The target is a bacterial YCII-related domain-containing protein.

Target sequence: MENRTKSKFLVIYQDLNYDIPFTPELSDELTKKHVEHCRDLDSRGILFLCGPVMGEEKGMFILSAESLEEAEDCVNRDPFIINKCYKSYVINEIEEANAGNNYLLEKYLSGE

Starting nanobody sequence: QVQLQESGGGLVQPGGSLRLSCAASGRIPNALSASWFRQAPGKEREFVAVAKVRTGETFYADSVQGRFTVSRDDAKNTVYLQMNSLKPEDTAVYYCAILERREGFSLLDYWGQGTQVTVSA

A model of the two together, with the target as the first chain:
């Protein structure tokens, strides 16, 4: 099986739609479907990290995907996005910095 | 279960003022925002104002910007809507809502029962 190069994409859900009533029924249904969505992305090797932005009406996701288009397709299938609970999201490619690449110093110094 | 109750509605002449209150029966520990909505007869409920709990930021519908002010008193578990320069088109039942972040990404609104505001000559 051929391995493909993946990039990391930072996604921020924002602009909560105040016209959406989060009744107990809707809240429970969205929570279950959102967790299923996250588990699916994780099983496909796409979900790197996610969490609510504490104290704010925002969600954060870091996706490992082969392209921006793939990352956008994943976001657009999130029940929170499908139901228009957030009116917008921002998605940007990021470069992972970690101990394995010495927080990108190795890339900076490569060839030296 | 926390319950919300609005008060302070009534009859007022155009150009007048009212202050609505929304009292919560207890704390909502992970509240993210407190909001006001209104619904006129035969119309859909519409957003009026929101105050974000953590930042204190406020946002208003265009139709009320500059006339209405939302505020909170955490010691009293109460949200206020100061309504100035009232117009007949502001006539509606006003509802408060508090948005809570429950476990994880979960969001839940608590709603009040509503208070009538009538603006007429």
């Amino acid at each position: 099986m051929e391995n493909r190069t993946k990039s990391k994409f930072l996604v921020i859900y924002q602009d909560l739609n105040y016209d959406i009533p989060f009744t107990p029924e809707l809240s429970d249904e969205l929570t279950k479907k959102h967790v299923e969505h996250c588990r699916d992305l994780d099983s496909r090797g796409i979900l790197f990290l996610c969490g609510p932005v504490m104290g704010e009406e925002k969600g954060m996701f870091i996706l490992s995907a082969e392209s921006l288009e793939e990352a956008e397709d994943c976001v657009n299938r999130d029940p929170f996005i499908i139901n228009k609970c957030y009116k917008s999201y921002v998605i940007n490619e990021i470069e992972e910095a970690n101990a394995g690449n010495n927080y990108l110093l190795e890339k900076y110094l490569s060839g030296e | 279960q926390v319950q919300l109750q609005e008060s302070g509605g009534g009859l007022v002449q155009p150009g007048g003022s009212l202050r609505l209150s929304c009292a919560a029966s207890g704390r909502i520990p992970n509240a993210l925002s407190a909001s006001w909505f209104r619904q006129a007869p035969g119309k859909e409920r519409e957003f009026v104002a929101v105050a974000k709990v953590r930042t204190g930021e406020t946002f208003y519908a265009d139709s009320v910007q500059g006339r209405f002010t939302v505020s909170r008193d955490d010691a009293k578990n109460t949200v206020y809507l100061q309504m100035n320069s009232l117009k007949p088109e502001d006539t509606a039942v006003y509802y408060c809502a508090i948005l809570e972040r429950r476990e994880g990404f979960s969001l839940l609104d608590y709603w009040g029962q509503g208070t009538q505001v009538t603006v007429s000559a």

All structures and outcomes here are computed predictions, with no binding measurements behind them.

## Step 1: F105L

The binder's Phe105, in CDR3, nestles among the target's His34, Cys50, Gly51, Pro52, Phe61 and Phe80. With leucine there, the design ranks far worse than the start. No reliable complex emerges, but leucine is probably too small to fill this partly aromatic pocket.

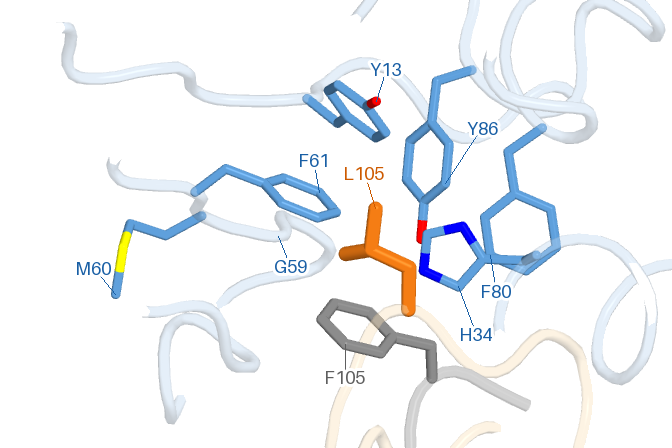
F105L, with the old side chain in gray, the new one in orange and target residues, including His34, Phe61 and Phe80, in blue. Dashes in these pictures mark polar contacts in a single prediction; only those that persist from model to model count as bonds in the text.

## Step 2: R101F

Arg101 in CDR3 lies against the target's Pro52 and hydrogen-bonds to the backbone of its Glu56. Phenylalanine makes predicted binding much weaker. The binder can no longer be placed with confidence, perhaps because a phenyl ring cannot donate that hydrogen bond.

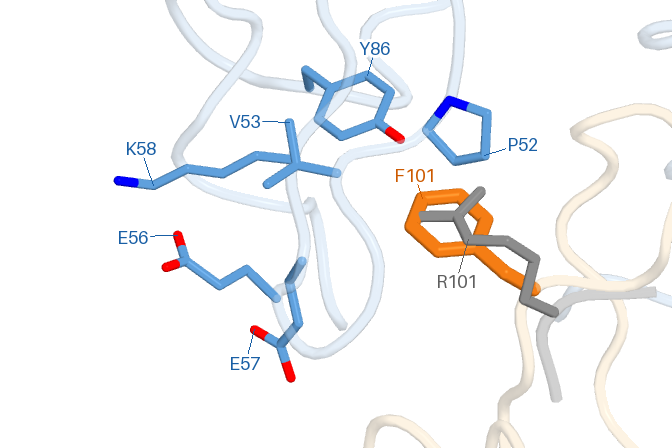
R101F beside the target's Pro52, Val53, Glu56 and Lys58.

## Step 3: L99Y

Tyrosine replaces CDR3's Leu99, which touches the target's Phe22 and Glu57. The mutation is expected to hurt. The ring meets the target's Leu16 instead, and although some packing appears elsewhere, the binder's Arg102 loses its salt bridge and Ser106 its hydrogen bonds. The extra bulk may displace the loop.

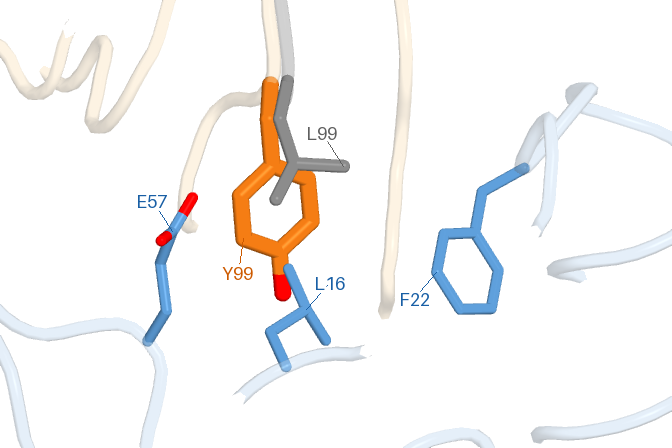
L99Y among the target's Leu16, Phe22 and Glu57.

## Step 4: L108K

Leu108 of CDR3 rests on the target's Thr23 and Pro24. The lysine variant ranks far worse and gives no dependable pose. A charged, flexible chain is plausibly a poor cover for the nonpolar proline ring.

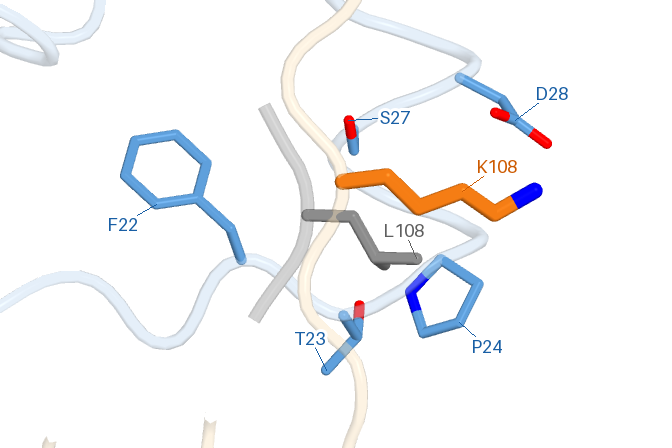
L108K near the target's Thr23 and Pro24.

## Step 5: L107P

Leu107 in CDR3 contacts the target's Phe22, while its backbone hydrogen-bonds to the target's Ser27. Proline is expected to hurt badly. Both contacts survive, but the binder's Leu99 parts from the target's Phe22, Leu108 leaves the target's Thr23, and the framework contacts shift. Proline's constrained backbone may be reshaping the loop.

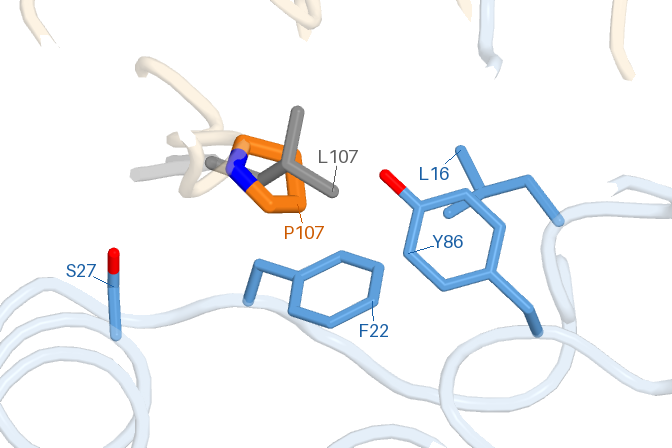
L107P with the target's Phe22 and Ser27.

## Step 6: L107Y

The same Leu107, beside the target's Phe22 and Ser27, now becomes tyrosine. This ranks better than the start and becomes the best design so far. Tyr107 keeps both contacts, reaches the target's Leu16, Glu57 and Tyr86, and hydrogen-bonds to Tyr86 and the Lys58 backbone. The ring seems to fill spare room while its hydroxyl finds polar partners, outweighing contacts lost at the binder's Ser106 and Leu108.

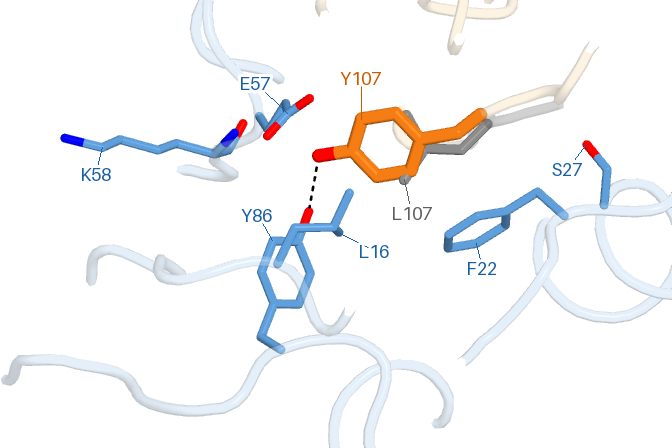
L107Y among the target's Leu16, Phe22, Glu57, Lys58 and Tyr86.

## Step 7: R54K

Arg54 in CDR2 lies over the target's Gly55 and Glu56, forming a salt bridge with the latter. With lysine, predicted binding is essentially unchanged, and arginine stays. Lys54 retains the bridge and the Gly55 contact, suggesting that either positive side chain will serve.

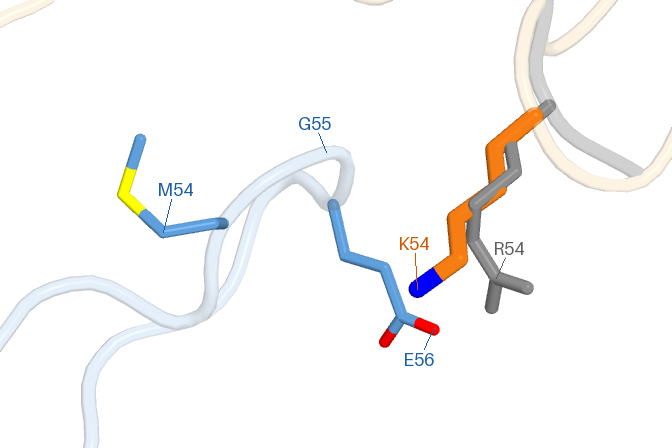
R54K beside the target's Gly55 and Glu56.

## Step 8: V50M

Val50 in CDR2 sits against the target's Tyr18. Methionine ranks far worse than the best design so far. It still touches Tyr18, but the binder's framework Phe47 no longer does, so the longer chain may crowd the site that holds this ring.

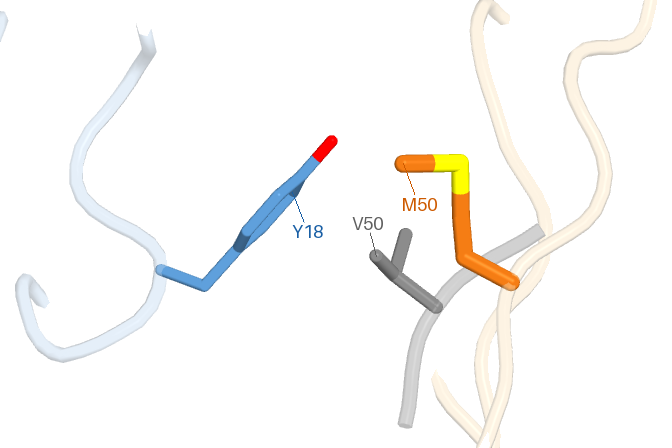
V50M next to the target's Tyr18.

## Step 9: V50D

Aspartate now takes the place of Val50 against the target's Tyr18. Predicted binding is far weaker, and no trustworthy complex results. Burying a carboxylate against an aromatic ring would probably cost it water with little in return.

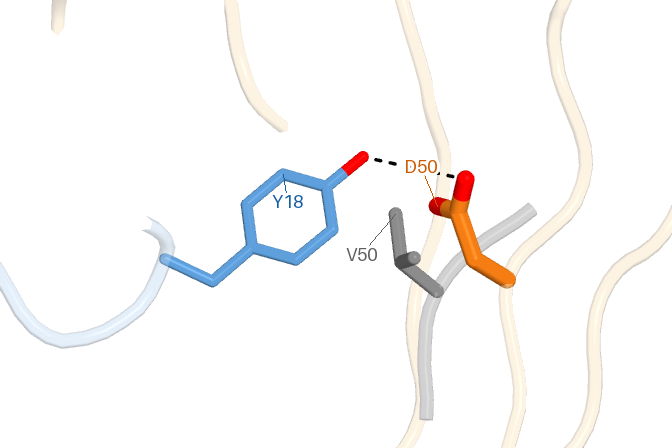
V50D and the target's Tyr18.

## Step 10: S33R

Ser33 in CDR1 hydrogen-bonds to the target's Glu57. Changing it to arginine is expected to hurt. Arg33 forms a salt bridge with Glu57 and touches the target's Tyr18, but the binder's Arg102, Ser106 and Tyr107 lose hydrogen bonds. Making room for arginine apparently unsettles CDR3 more than the charge pair repays.

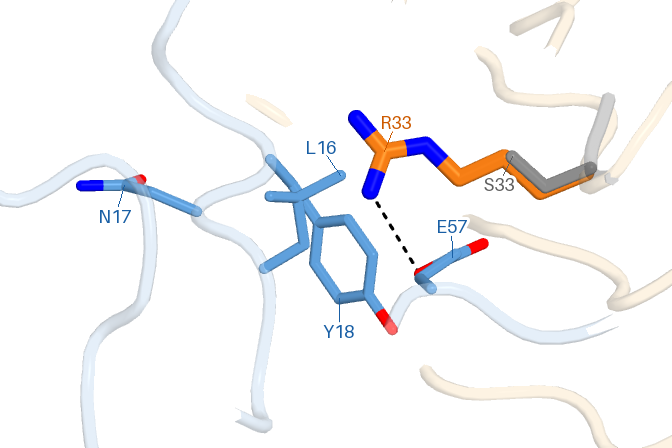
S33R near the target's Tyr18 and Glu57.

## Step 11: L99G

In the best design so far, CDR3's Leu99 leans on the target's Glu57. Cutting it back to glycine ranks far worse. The pose is uncertain, but removing the side chain could leave a cavity and loosen the base of the loop.

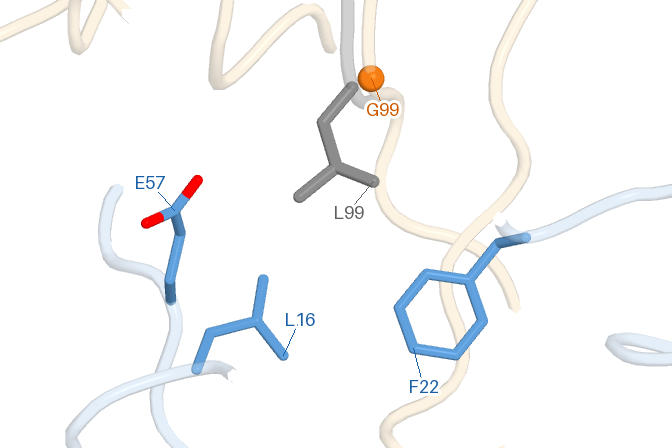
L99G with the target's Leu16, Phe22 and Glu57.

## Step 12: L99F

Phenylalanine is next at Leu99, facing the target's Glu57. Predicted binding is much weaker, with no reliable placement of the binder. Together with tyrosine and glycine, this suggests a space that needs filling but fits leucine better than a ring.

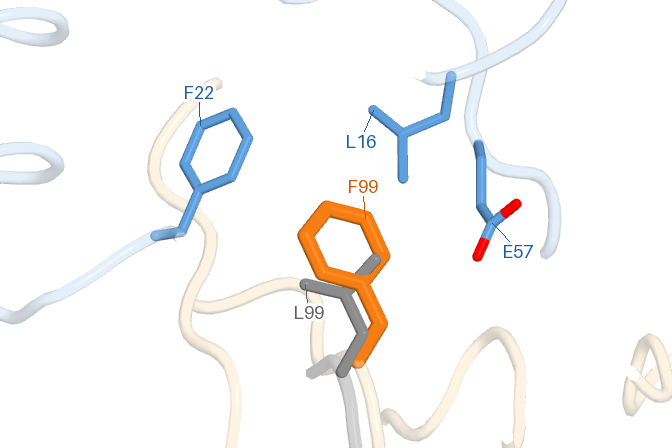
L99F beside the target's Leu16, Phe22 and Glu57.

## Step 13: D109W

Asp109 in CDR3 hydrogen-bonds to the backbone of the target's Phe22 through both its side chain and its main chain. Tryptophan is expected to help, and it is carried forward with L107Y. The main-chain bond persists, while the indole covers the target's Tyr18, Pro21 and Phe22 and hydrogen-bonds to the Ile20 backbone. The binder's Ser33 and Lys52 also gain hydrogen bonds to Tyr18. The benefit likely comes from burying nonpolar surface while still satisfying the target's backbone.

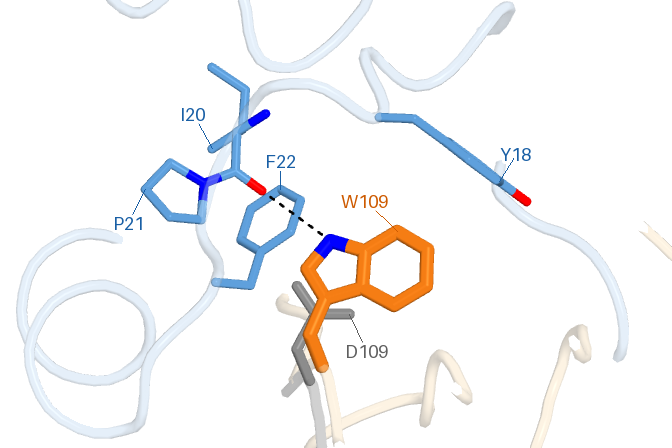
D109W along the target's Tyr18, Ile20, Pro21 and Phe22.

## Step 14: Y107R

Arginine replaces the binder's Tyr107, which sits among the target's Leu16, Phe22, Glu57 and Tyr86. The design ranks far worse and yields no credible pose. Despite the nearby glutamate, this pocket is probably too hydrophobic for a charged group.

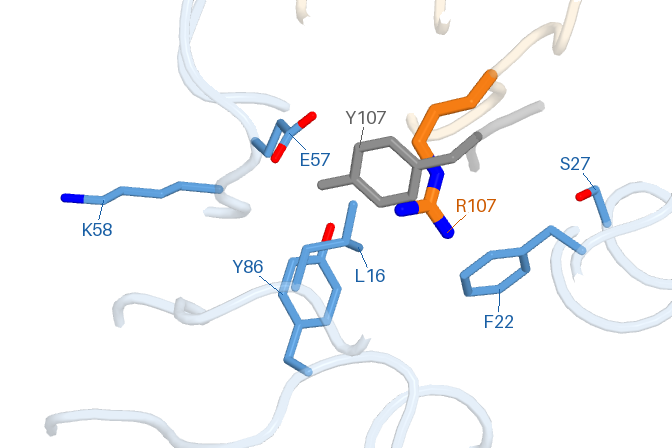
Y107R among the target's Leu16, Phe22, Glu57 and Tyr86.

## Step 15: Y107V

Tyr107, whose hydroxyl bonds to the target's Tyr86 and Lys58 backbone, now becomes valine. Predicted binding is weaker. Val107 keeps contact with the target's Leu16, Phe22 and Ser27 but not with Glu57, Lys58 or Tyr86. It seems to suit the nonpolar part of the pocket while leaving the polar end unused.

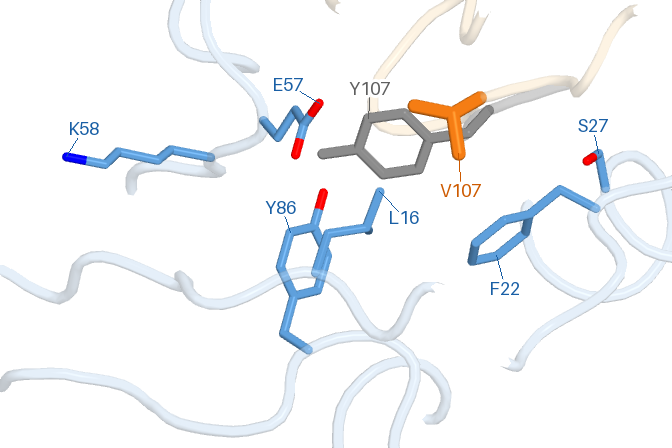
Y107V with the target's Leu16, Phe22, Lys58 and Tyr86.

## Step 16: R102Y

Arg102 in CDR3 forms a salt bridge with the target's Asp28. With tyrosine the design ranks better, so this mutation joins L107Y and D109W. Tyr102 lies against the target's Ser27, the bridge is gone, and the binder's Glu103 comes close to the like-charged Asp28. Ring packing on the helix may contribute, but the contacts do not readily explain the gain.

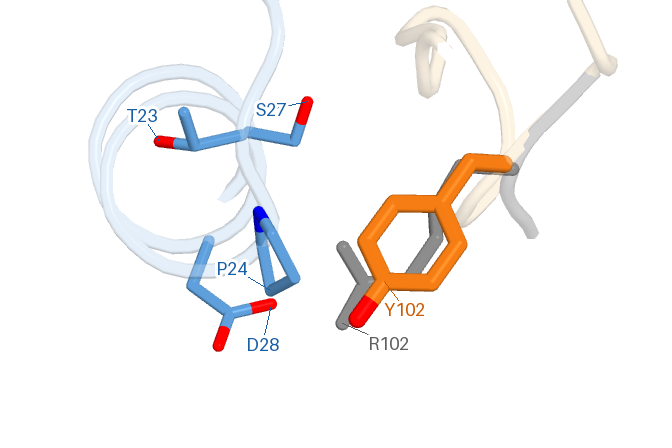
R102Y near the target's Ser27 and Asp28.

## Step 17: L32H

Leu32 in CDR1 lies along the target's Gly55, Glu56 and Glu57. Histidine is expected to hurt greatly. There is no dependable structure to inspect, though a flat, polar ring may fit this loop less well than leucine does.

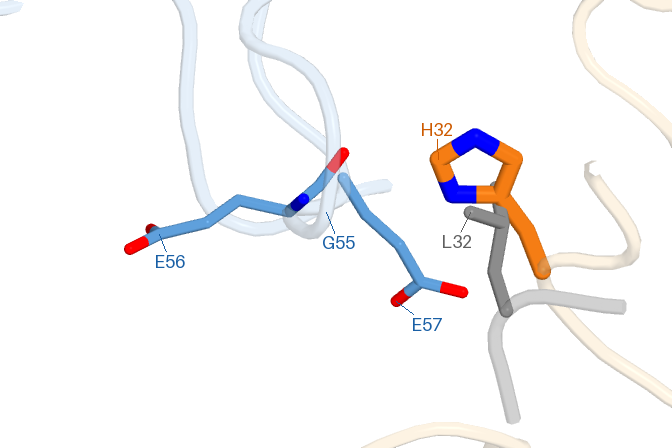
L32H along the target's Gly55, Glu56 and Glu57.

## Step 18: L32I

Leu32, on that same target stretch from Gly55 to Glu57, becomes its isomer isoleucine. The variant ranks worse. Ile32 touches the same residues, but the binder's Arg54 loses contact with the target's Gly55. Branching nearer the backbone may alter the local fit.

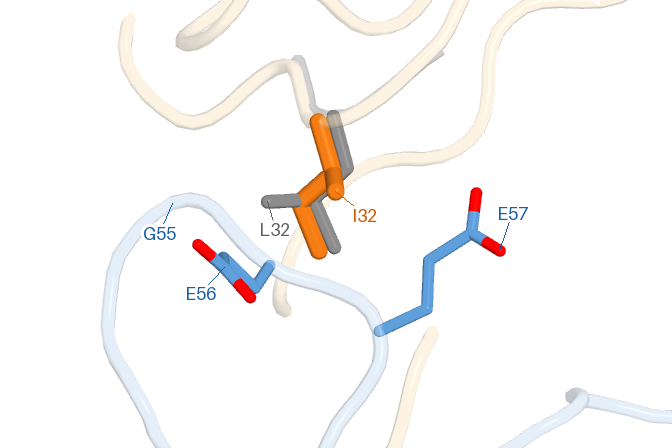
L32I beside the target's Gly55, Glu56 and Glu57.

## Step 19: R54K

Lysine is tried again at CDR2's Arg54, which still contacts the target's Gly55 and pairs with Glu56. It ranks about level with the best design so far and is not kept. Lys54 preserves the salt bridge and adds a hydrogen bond to the target's Met54 backbone, while the binder's Phe105 loses touch with the target's Gly59. Again, the shared charge probably explains the tie.

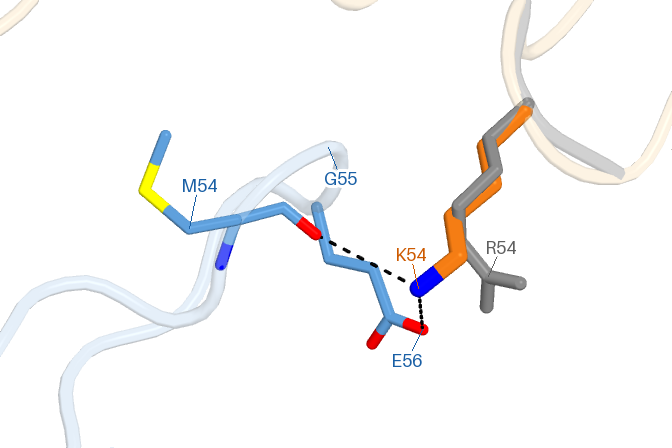
R54K with the target's Met54, Gly55 and Glu56.

## The best design

The overall best carries L107Y+D109W+R102Y. It ranks far better than the start, and its interface is predicted with confidence.

Final sequence: QVQLQESGGGLVQPGGSLRLSCAASGRIPNALSASWFRQAPGKEREFVAVAKVRTGETFYADSVQGRFTVSRDDAKNTVYLQMNSLKPEDTAVYYCAILERYEGFSYLWYWGQGTQVTVSA

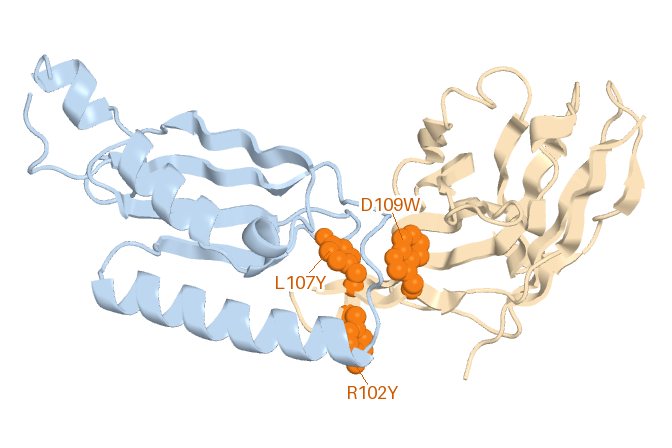
The final complex, with the target in pale blue, the binder in pale orange and the side chains of L107Y+D109W+R102Y as orange spheres.

## What this target wants from a binder

The predictions favor a CDR3 rich in aromatic side chains. Phe105 occupies the pocket by the target's His34, Phe61 and Phe80. Tyr107 combines packing with hydrogen bonds to the target's Tyr86 and Lys58 backbone, and Trp109 covers the target's loop from Tyr18 to Phe22. Tyrosine is also preferred to arginine at binder position 102, for less clear reasons.

Around these anchors, the predictions favor leucine at binder positions 32, 99 and 108, a compact valine at 50 and a small serine at 33. They also favor Arg101 for bonding to the target's backbone, while either arginine or lysine at 54 can pair with the target's Glu56.

The changes to avoid, as modelled, are charges at the binder's packing positions 50, 107 and 108, extra bulk at 33, 50 or 99, smaller side chains at 99, 105 or 107, and proline at 107. Rings are not favored everywhere: those tried at 32, 99 and 101 are all expected to hurt, and at 32 even a change of branching weakens predicted binding.